User: The target is a HicB-like antitoxin domain protein from the Microgenomates group.

Target sequence: MRDMQTRVLDYRIIIEPEKQGKKTVYNAYCPTLGVADWGNSVEAVLKSIKDGIELAIESLVEDGKEVPVDNLKKGIVTTAQVKAPAGAKLTFA

Starting nanobody, numbered sequentially: EVQLVESGGGLVQPGGSLRLSCAASGFTFRFYSMSWVRQAPGKGLEWVATINFNGANTDYVDSVKGRFTISRDNAKKSLYLQMNSLRAEDTAVYYCAAKPSISLGEPDPKSYRGQGTLVTVSS

A model of the two together, with the target as the first chain:
């Protein structure tokens, strides 16, 4: 029998600021579920992408599909410094 | 078949108002971020306003802030643009556009654009 209690799931969310003239828009992405959203603050985009993740999960359940879940205990988020070739045309987020 | 059908355009005097509508079919509307873009005569496309999949967040080009309001009704699969205090420079064909927000891992989710509705602001 299925567990009727609410379950709390964790998902990675990548948030990148984007300058649009004088203002900044925050683009958010959940890679595990393919959910993207945007907002005018980090708080706003976190709130809205959470709603998008919940809707994506609901849709998967309605379709009888498995729900992918992140394993945060085994993940590493880091950066690496690399050299760019001379003359590389660079675009910055 | 995917369709985005704009309506509500017309001729209006400066300072007037119009409300544009966009009826969507053939795709899961509530999974899409929606935008209005416009093209003035002899000009390129200009982004006007965007609304996220559930309507919680909106954004506007500076020239229309305070005059235009984007909204959506996911139950009716419809997008709207309320345009107030219209100016001659708002004259353009206005297009409804859809960009995927919830793709569920699909590798190539498609974007869509309608055929447009003409707004003319003239004395």

Reply: Every structure and every shift in binding described here is computed, not measured.

User: The binder's Phe53 rests against target Asp37, Asp51, Gly52 and Leu55, and its Ser103 hydrogen-bonds to target Gly34. Is the target predicted to be bound less tightly after F53H and S103V?

Reply: Yes, far less tightly, by prediction. No reliable pose emerges, so contacts cannot explain the drop. The starting design remains the template, the best so far, on which each variant is built.

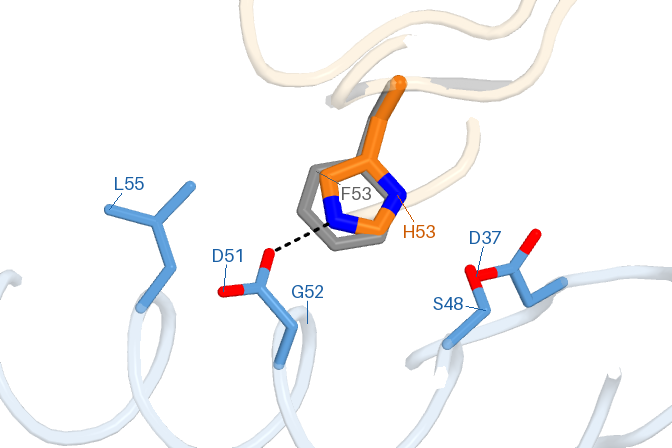
F53H near target Asp37, Asp51 and Leu55, with the old side chain gray, the new one orange and target residues blue. In every panel, a dashed line is a polar contact in that particular model; the text goes by what most predictions agree on, which may be fewer bonds.

User: What does F53H do to predicted affinity alongside S103F and G105P? The binder's Gly105 only grazes target Leu33 and Gly34.

Reply: The set lowers predicted affinity. The binding pose is again uncertain, and no single change can be blamed.

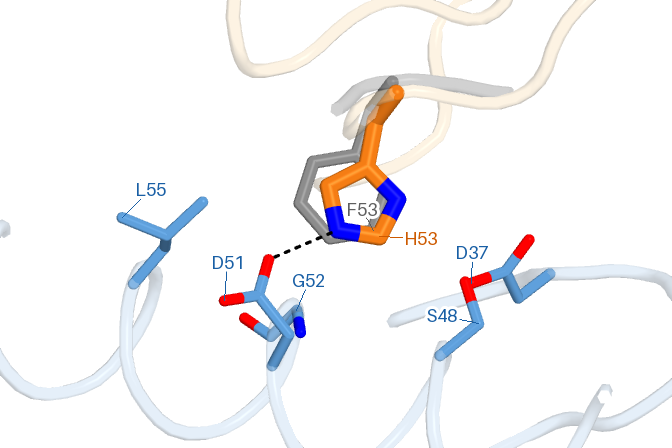
F53H near target Asp37, Gly52 and Leu55.

User: The binder's Ser33, in CDR1, just brushes target Trp38. Where does S33T stand relative to the template?

Reply: Ahead in predicted binding, so it becomes the template. Thr33 hydrogen-bonds to target Trp38 and packs against it, probably because threonine keeps the hydroxyl while adding a methyl group that suits the large ring.

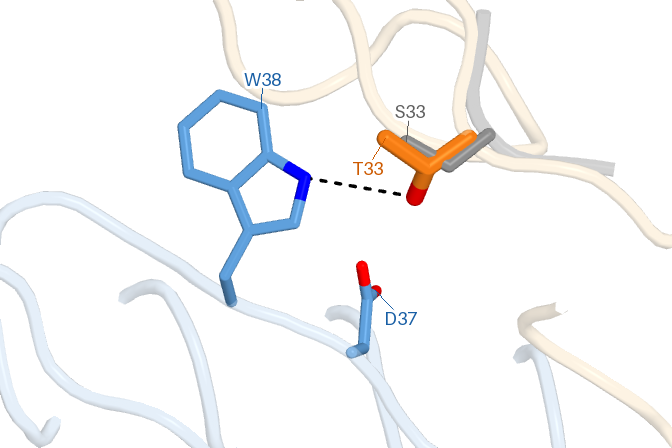
S33T beside target Asp37 and Trp38.

User: Is the target expected to be bound less tightly after F53L and S103T, at the positions touching its Leu55 and Gly34?

Reply: Yes, the prediction is much weaker binding. Thr103 keeps the bonds to target Gly34, but Leu53 scarcely reaches target Ala36, Asp37 and Gly52, and binder Thr33 loses target Trp38. Leucine may underfill the space the ring occupied.

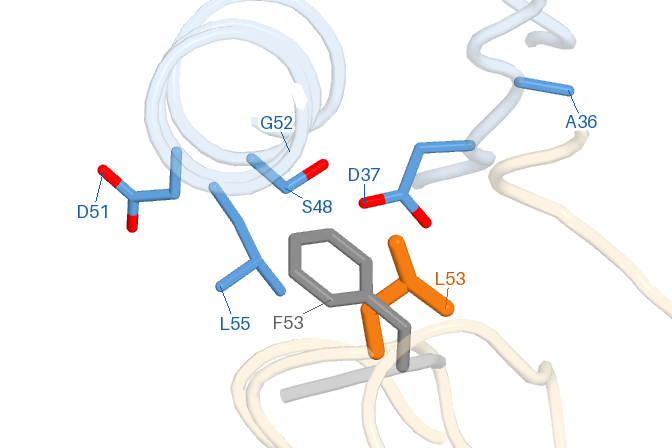
F53L near target Ala36, Asp37 and Gly52.

User: In CDR3, Ser101 hydrogen-bonds to the backbone of target Ala36, while Ser111 has no lasting contact. What do F53L, S101L and S111E do to computed affinity?

Reply: They lower it sharply in the model. Leu53 lies against target Asp37, and Leu101 against target Ala36, keeping the bond between backbones. However, binder Thr33 and Ile102 lose their packing with target Trp38 and Leu55, respectively, which may contribute.

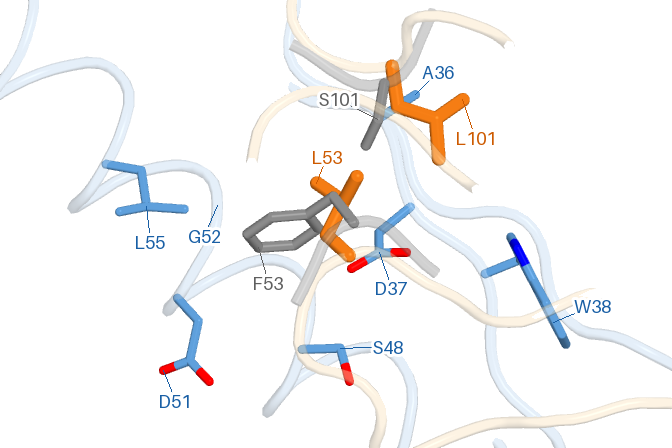
S101L and F53L near target Ala36, Asp37 and Trp38.

User: Where does S103T with E106D stand against the template? The binder's Ser103 bonds to target Gly34, and its Glu106 makes no stable contact.

Reply: Ahead, as predicted binding goes, and both changes are kept. Thr103 preserves the same bonds and Asp106 makes no stable contact either, so the contacts leave the gain unexplained.

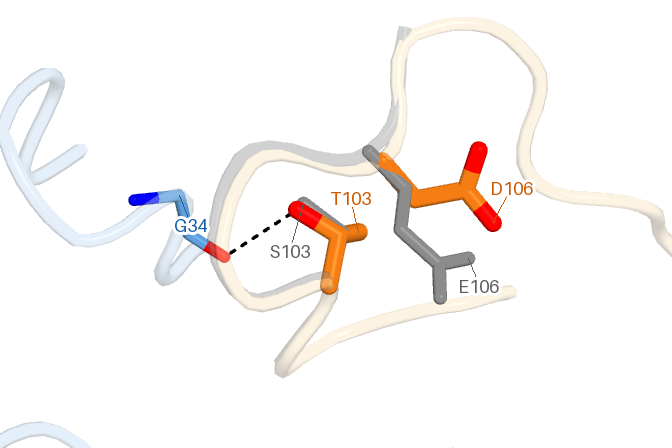
S103T and E106D with target Gly34.

User: Is the target predicted to be bound less tightly after F53L and S101L, beside its Asp37 and Ala36, plus D108E at a binder position without steady contact?

Reply: No, about equally tightly in the model, and the template stays. The leucines again pack against those two residues, and the backbone of Leu53 bonds to target Asp37. Binder Asn52 and Asn54 gain hydrogen bonds while Asn57 and Ile102 each lose a contact, perhaps an even trade.

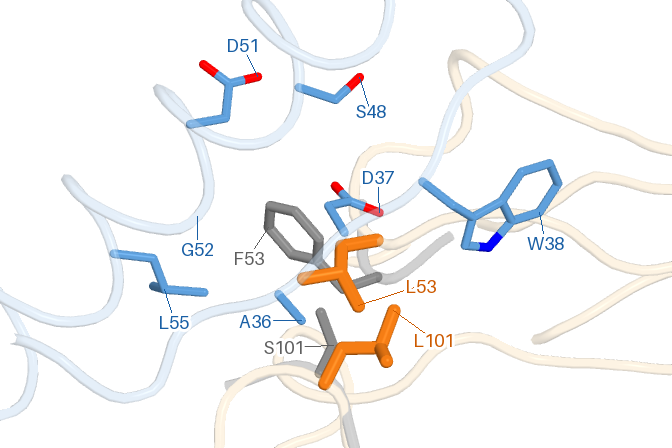
S101L and F53L near target Ala36, Asp37 and Ser48.

User: What does S101L alone do to modelled affinity, replacing the serine that bonds to target Ala36?

Reply: It greatly lowers computed affinity, leaving no dependable pose. Since Leu101 can be tolerated alongside Leu53, it may compete for room with the binder's larger Phe53.

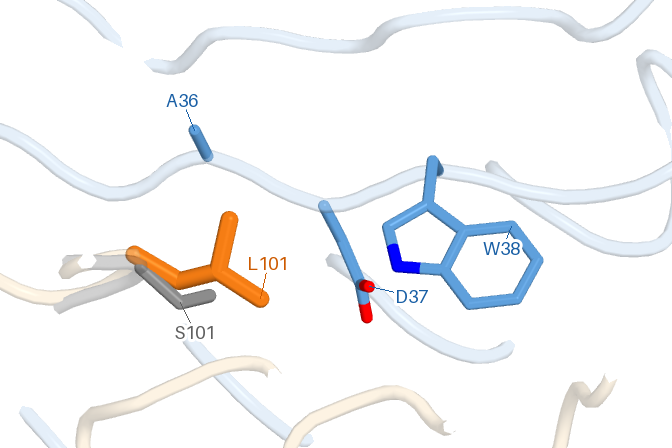
S101L near target Ala36, Asp37 and Trp38.

User: The binder's Pro100 has no consistent target contact. Where does P100Q, combined with F53L and S101L, stand?

Reply: Ahead of the template in predicted binding, so all three carry forward. Leu53 and Leu101 pack against target Asp37 and Ala36, respectively, each also bonding through its backbone. Binder Asn52 gains bonds to target Trp38 and Ser48, and binder Asn57 trades the backbone of target Trp38 for that of Asn40. Gln100 makes no steady contact. Removing proline might let the loop accommodate the leucines, but that change is not isolated.

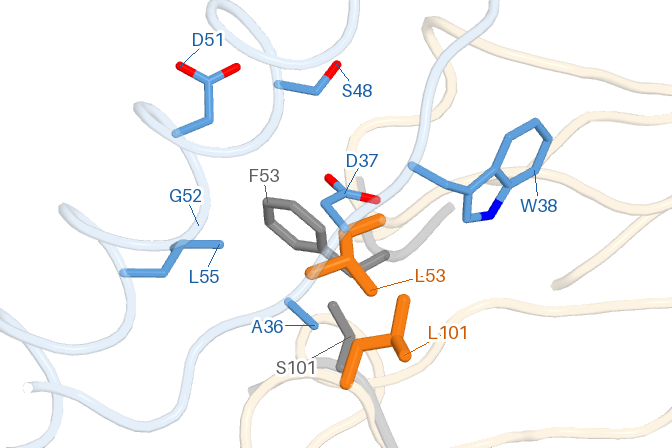
S101L and F53L near target Ala36, Asp37, Trp38 and Ser48.

User: Is the target expected to be bound less tightly after T33S and G105P? Binder Thr33 bonds to target Trp38, and binder Gly105 skims target Leu33 and Gly34.

Reply: Yes, far weaker binding is expected. Ser33 keeps its bond, but Pro105 has no stable contact, and binder Asn52, Leu53 and Asn57 each lose a hydrogen bond. The missing methyl, a stiffer CDR3 or both could be responsible.

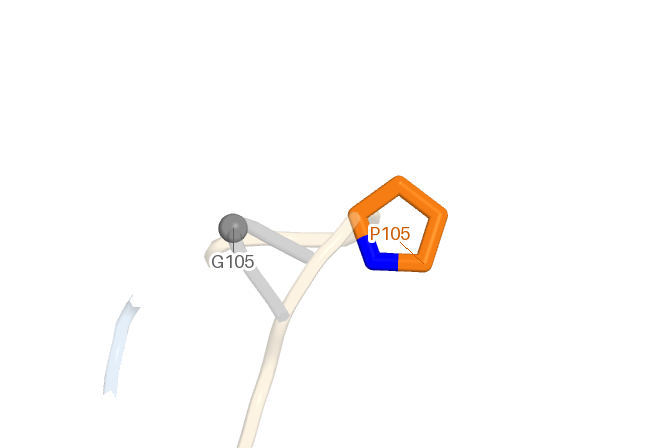
G105P, with no target residue close enough to draw.

User: The binder's Leu53 and Leu101 sit against target Asp37 and Ala36. What do L53H and L101S do to computed affinity?

Reply: They lower predicted affinity steeply. His53 bonds to target Asp37, Asp51 and Gly52, but Ser101 keeps only the backbone bond to target Ala36, and binder Asn52 loses contacts. The new bonds may not repay the cost of taking polar groups out of water.

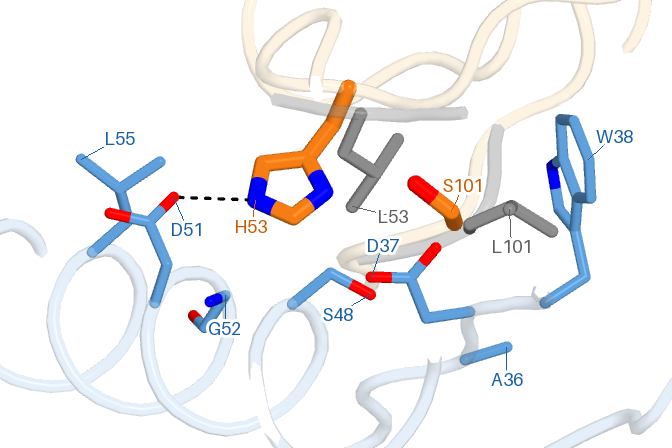
L53H and L101S near target Ala36, Asp37, Asp51 and Gly52.

User: Binder Asn52 bonds to target Asp37, Trp38 and Ser48, while binder Leu101 and Ile102 cover target Ala36, Val35 and Gly52. Where does the N52W, L101F and I102L variant stand?

Reply: Far behind the template in modelled binding, without a trustworthy pose. Tryptophan probably cannot reproduce the asparagine's bonding, and two new rings may crowd the interface, though the three effects cannot be separated.

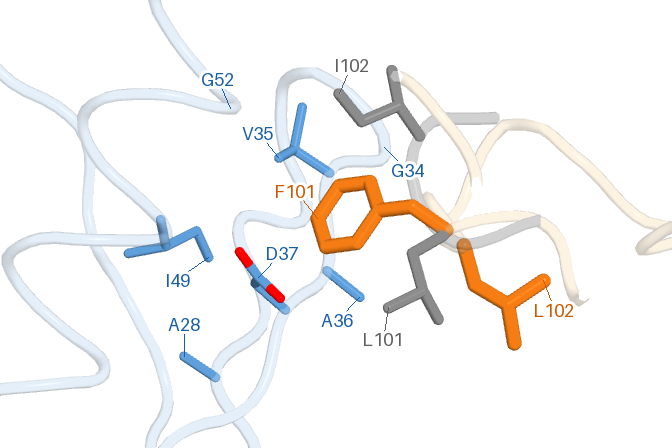
L101F and I102L, laid onto the earlier design's pose, near target Val35, Ala36 and Gly52.

User: Is the target predicted to be bound less tightly after N54S, L101V and G105Y? The old residues respectively bond to target Ser48, rest on its Ala36 and graze its Leu33 and Gly34.

Reply: Yes, much less tightly, according to the prediction. With no reliable pose, the cause stays open.

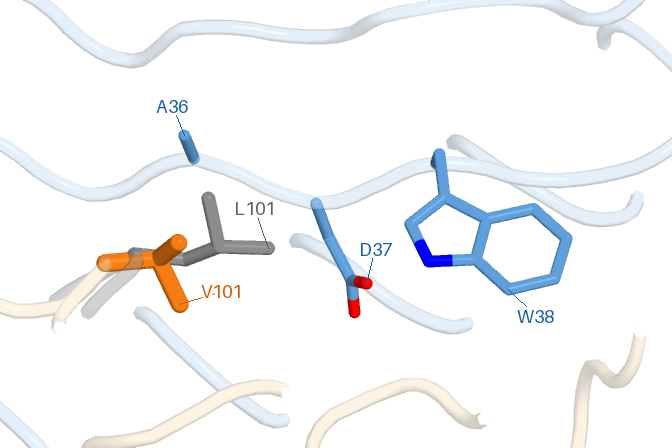
L101V near target Ala36, Asp37 and Trp38.

User: What do T33Q and L101S do to predicted affinity, at the positions touching target Trp38 and Ala36?

Reply: They lower it in the model. Gln33 and Ser101 keep those contacts, but binder Leu53 loses its backbone bond to target Asp37, suggesting a shift in how the loops sit.

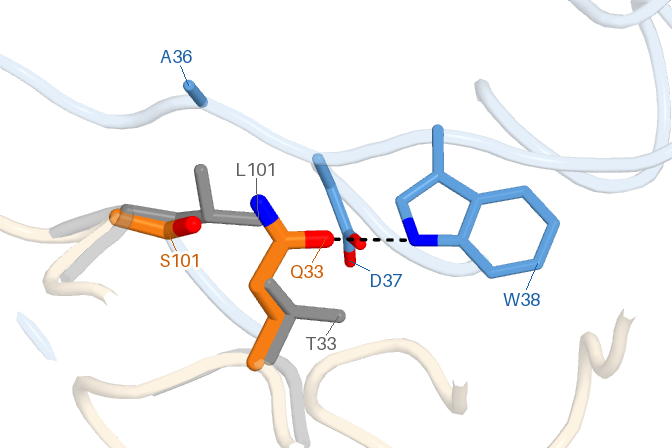
L101S and T33Q near target Ala36 and Trp38.

User: And where does L101S alone stand, removing the leucine next to target Ala36?

Reply: Behind the template in predicted binding. Ser101 still touches and bonds to target Ala36, but binder Thr33 loses its bond to target Trp38. With Leu53 in the binder, the larger side chain at 101 seems to support the surrounding fit.

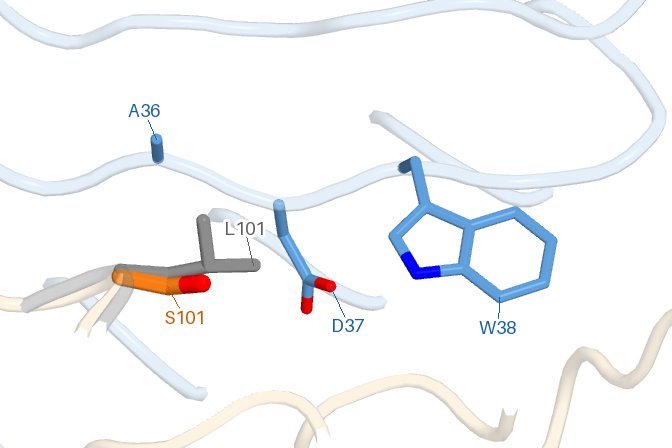
L101S near target Ala36, Asp37 and Trp38.

User: Thr50, in CDR2, leans on target Trp38. Is the target expected to be bound less tightly after T50R?

Reply: No, about equally tightly by prediction, so the template keeps threonine. Arg50 also lies against target Trp38, and binder Ile102 regains target Leu55. Arginine's long hydrocarbon stem may supply similar packing.

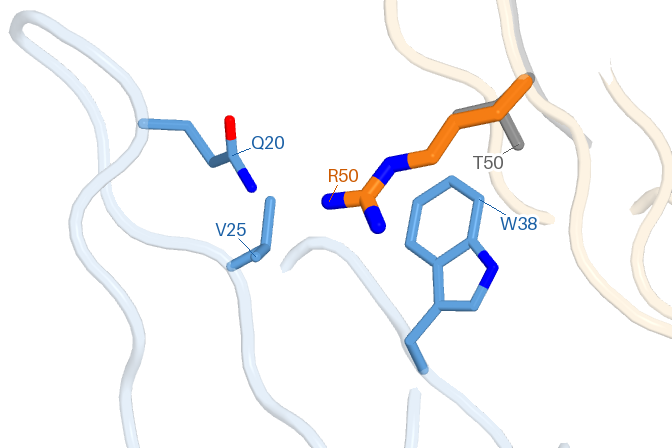
T50R near target Gln20, Val25 and Trp38.

User: The binder's Leu53 packs against target Asp37 and bonds to it through the backbone. What does L53R do to modelled affinity?

Reply: It lowers computed affinity, although Arg53 forms salt bridges with target Asp37 and Asp51 and bonds to the backbone of target Ser48. Burying the charges may cost more than pairing them returns.

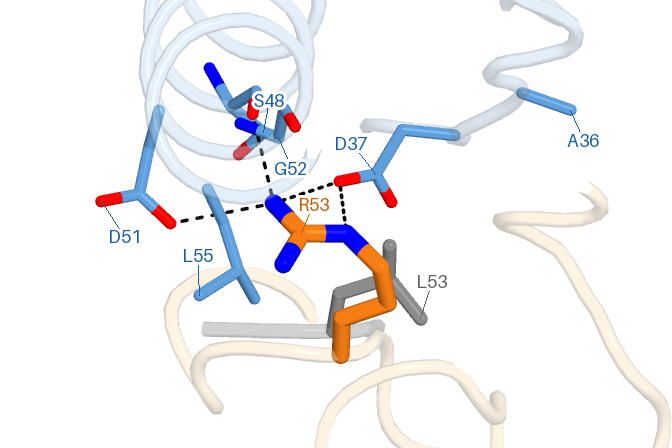
L53R near target Asp37, Ser48 and Asp51.

User: Binder Leu101 and Thr103 bond to target Ala36 and Gly34, with binder Gly105 in light contact nearby. Where does the L101S, T103F and G105P variant stand?

Reply: Far behind in predicted binding, with no settled pose. L101S alone costs less, so the added ring, the proline or both probably disturb CDR3 further.

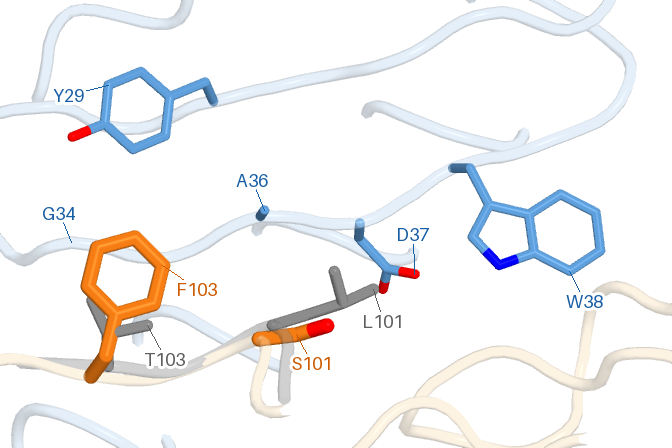
L101S and T103F near target Tyr29, Gly34 and Ala36.

User: Which design comes out best, and what does this target want from a binder?

Reply: The best carries S33T, F53L, P100Q, S101L, S103T and E106D. It is predicted to bind far better than the start, with a confidently modelled interface.

Final sequence: EVQLVESGGGLVQPGGSLRLSCAASGFTFRFYTMSWVRQAPGKGLEWVATINLNGANTDYVDSVKGRFTISRDNAKKSLYLQMNSLRAEDTAVYYCAAKQLITLGDPDPKSYRGQGTLVTVSS

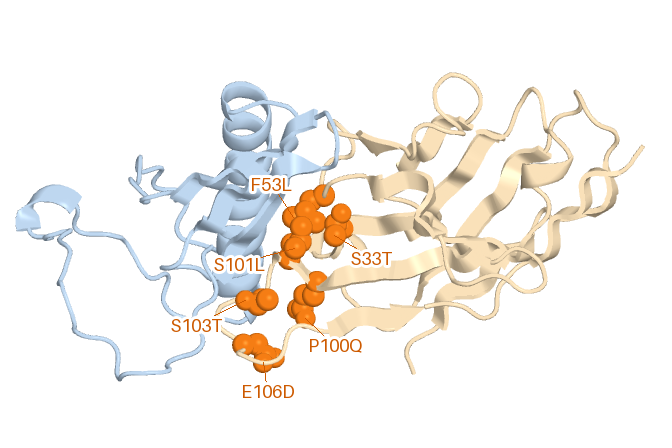
The final complex, with the target pale blue, the binder pale orange and side chains that differ from the start as orange spheres.

The predictions favor a CDR3 whose backbone pairs with target Gly34 and Ala36. Binder Leu101, Ile102 and Leu104 add hydrophobic packing on target Val35, Ala36, Gly52 and Ala56, and position 103 suits a small hydroxyl side chain. Target Trp38 is held by binder Thr33, Asn52, Asn57 and position 50, which accepts threonine or arginine. The binder's compact, polar Asn52, Asn54 and Asn57 all bond to target Ser48, and its Asp59 forms a salt bridge with target Lys23.

Binder positions 53 and 101 are best chosen together. The predictions favor leucine at both in the company of Gln100, but the pair is no gain in the other settings tried, and either leucine without the other fares poorly. They disfavor arginine at 53 despite the nearby acids. Every variant with histidine at 53, tryptophan at 52, valine or phenylalanine at 101 or 103, or a replacement for Gly105 also falls behind, although those changes appear only in combinations.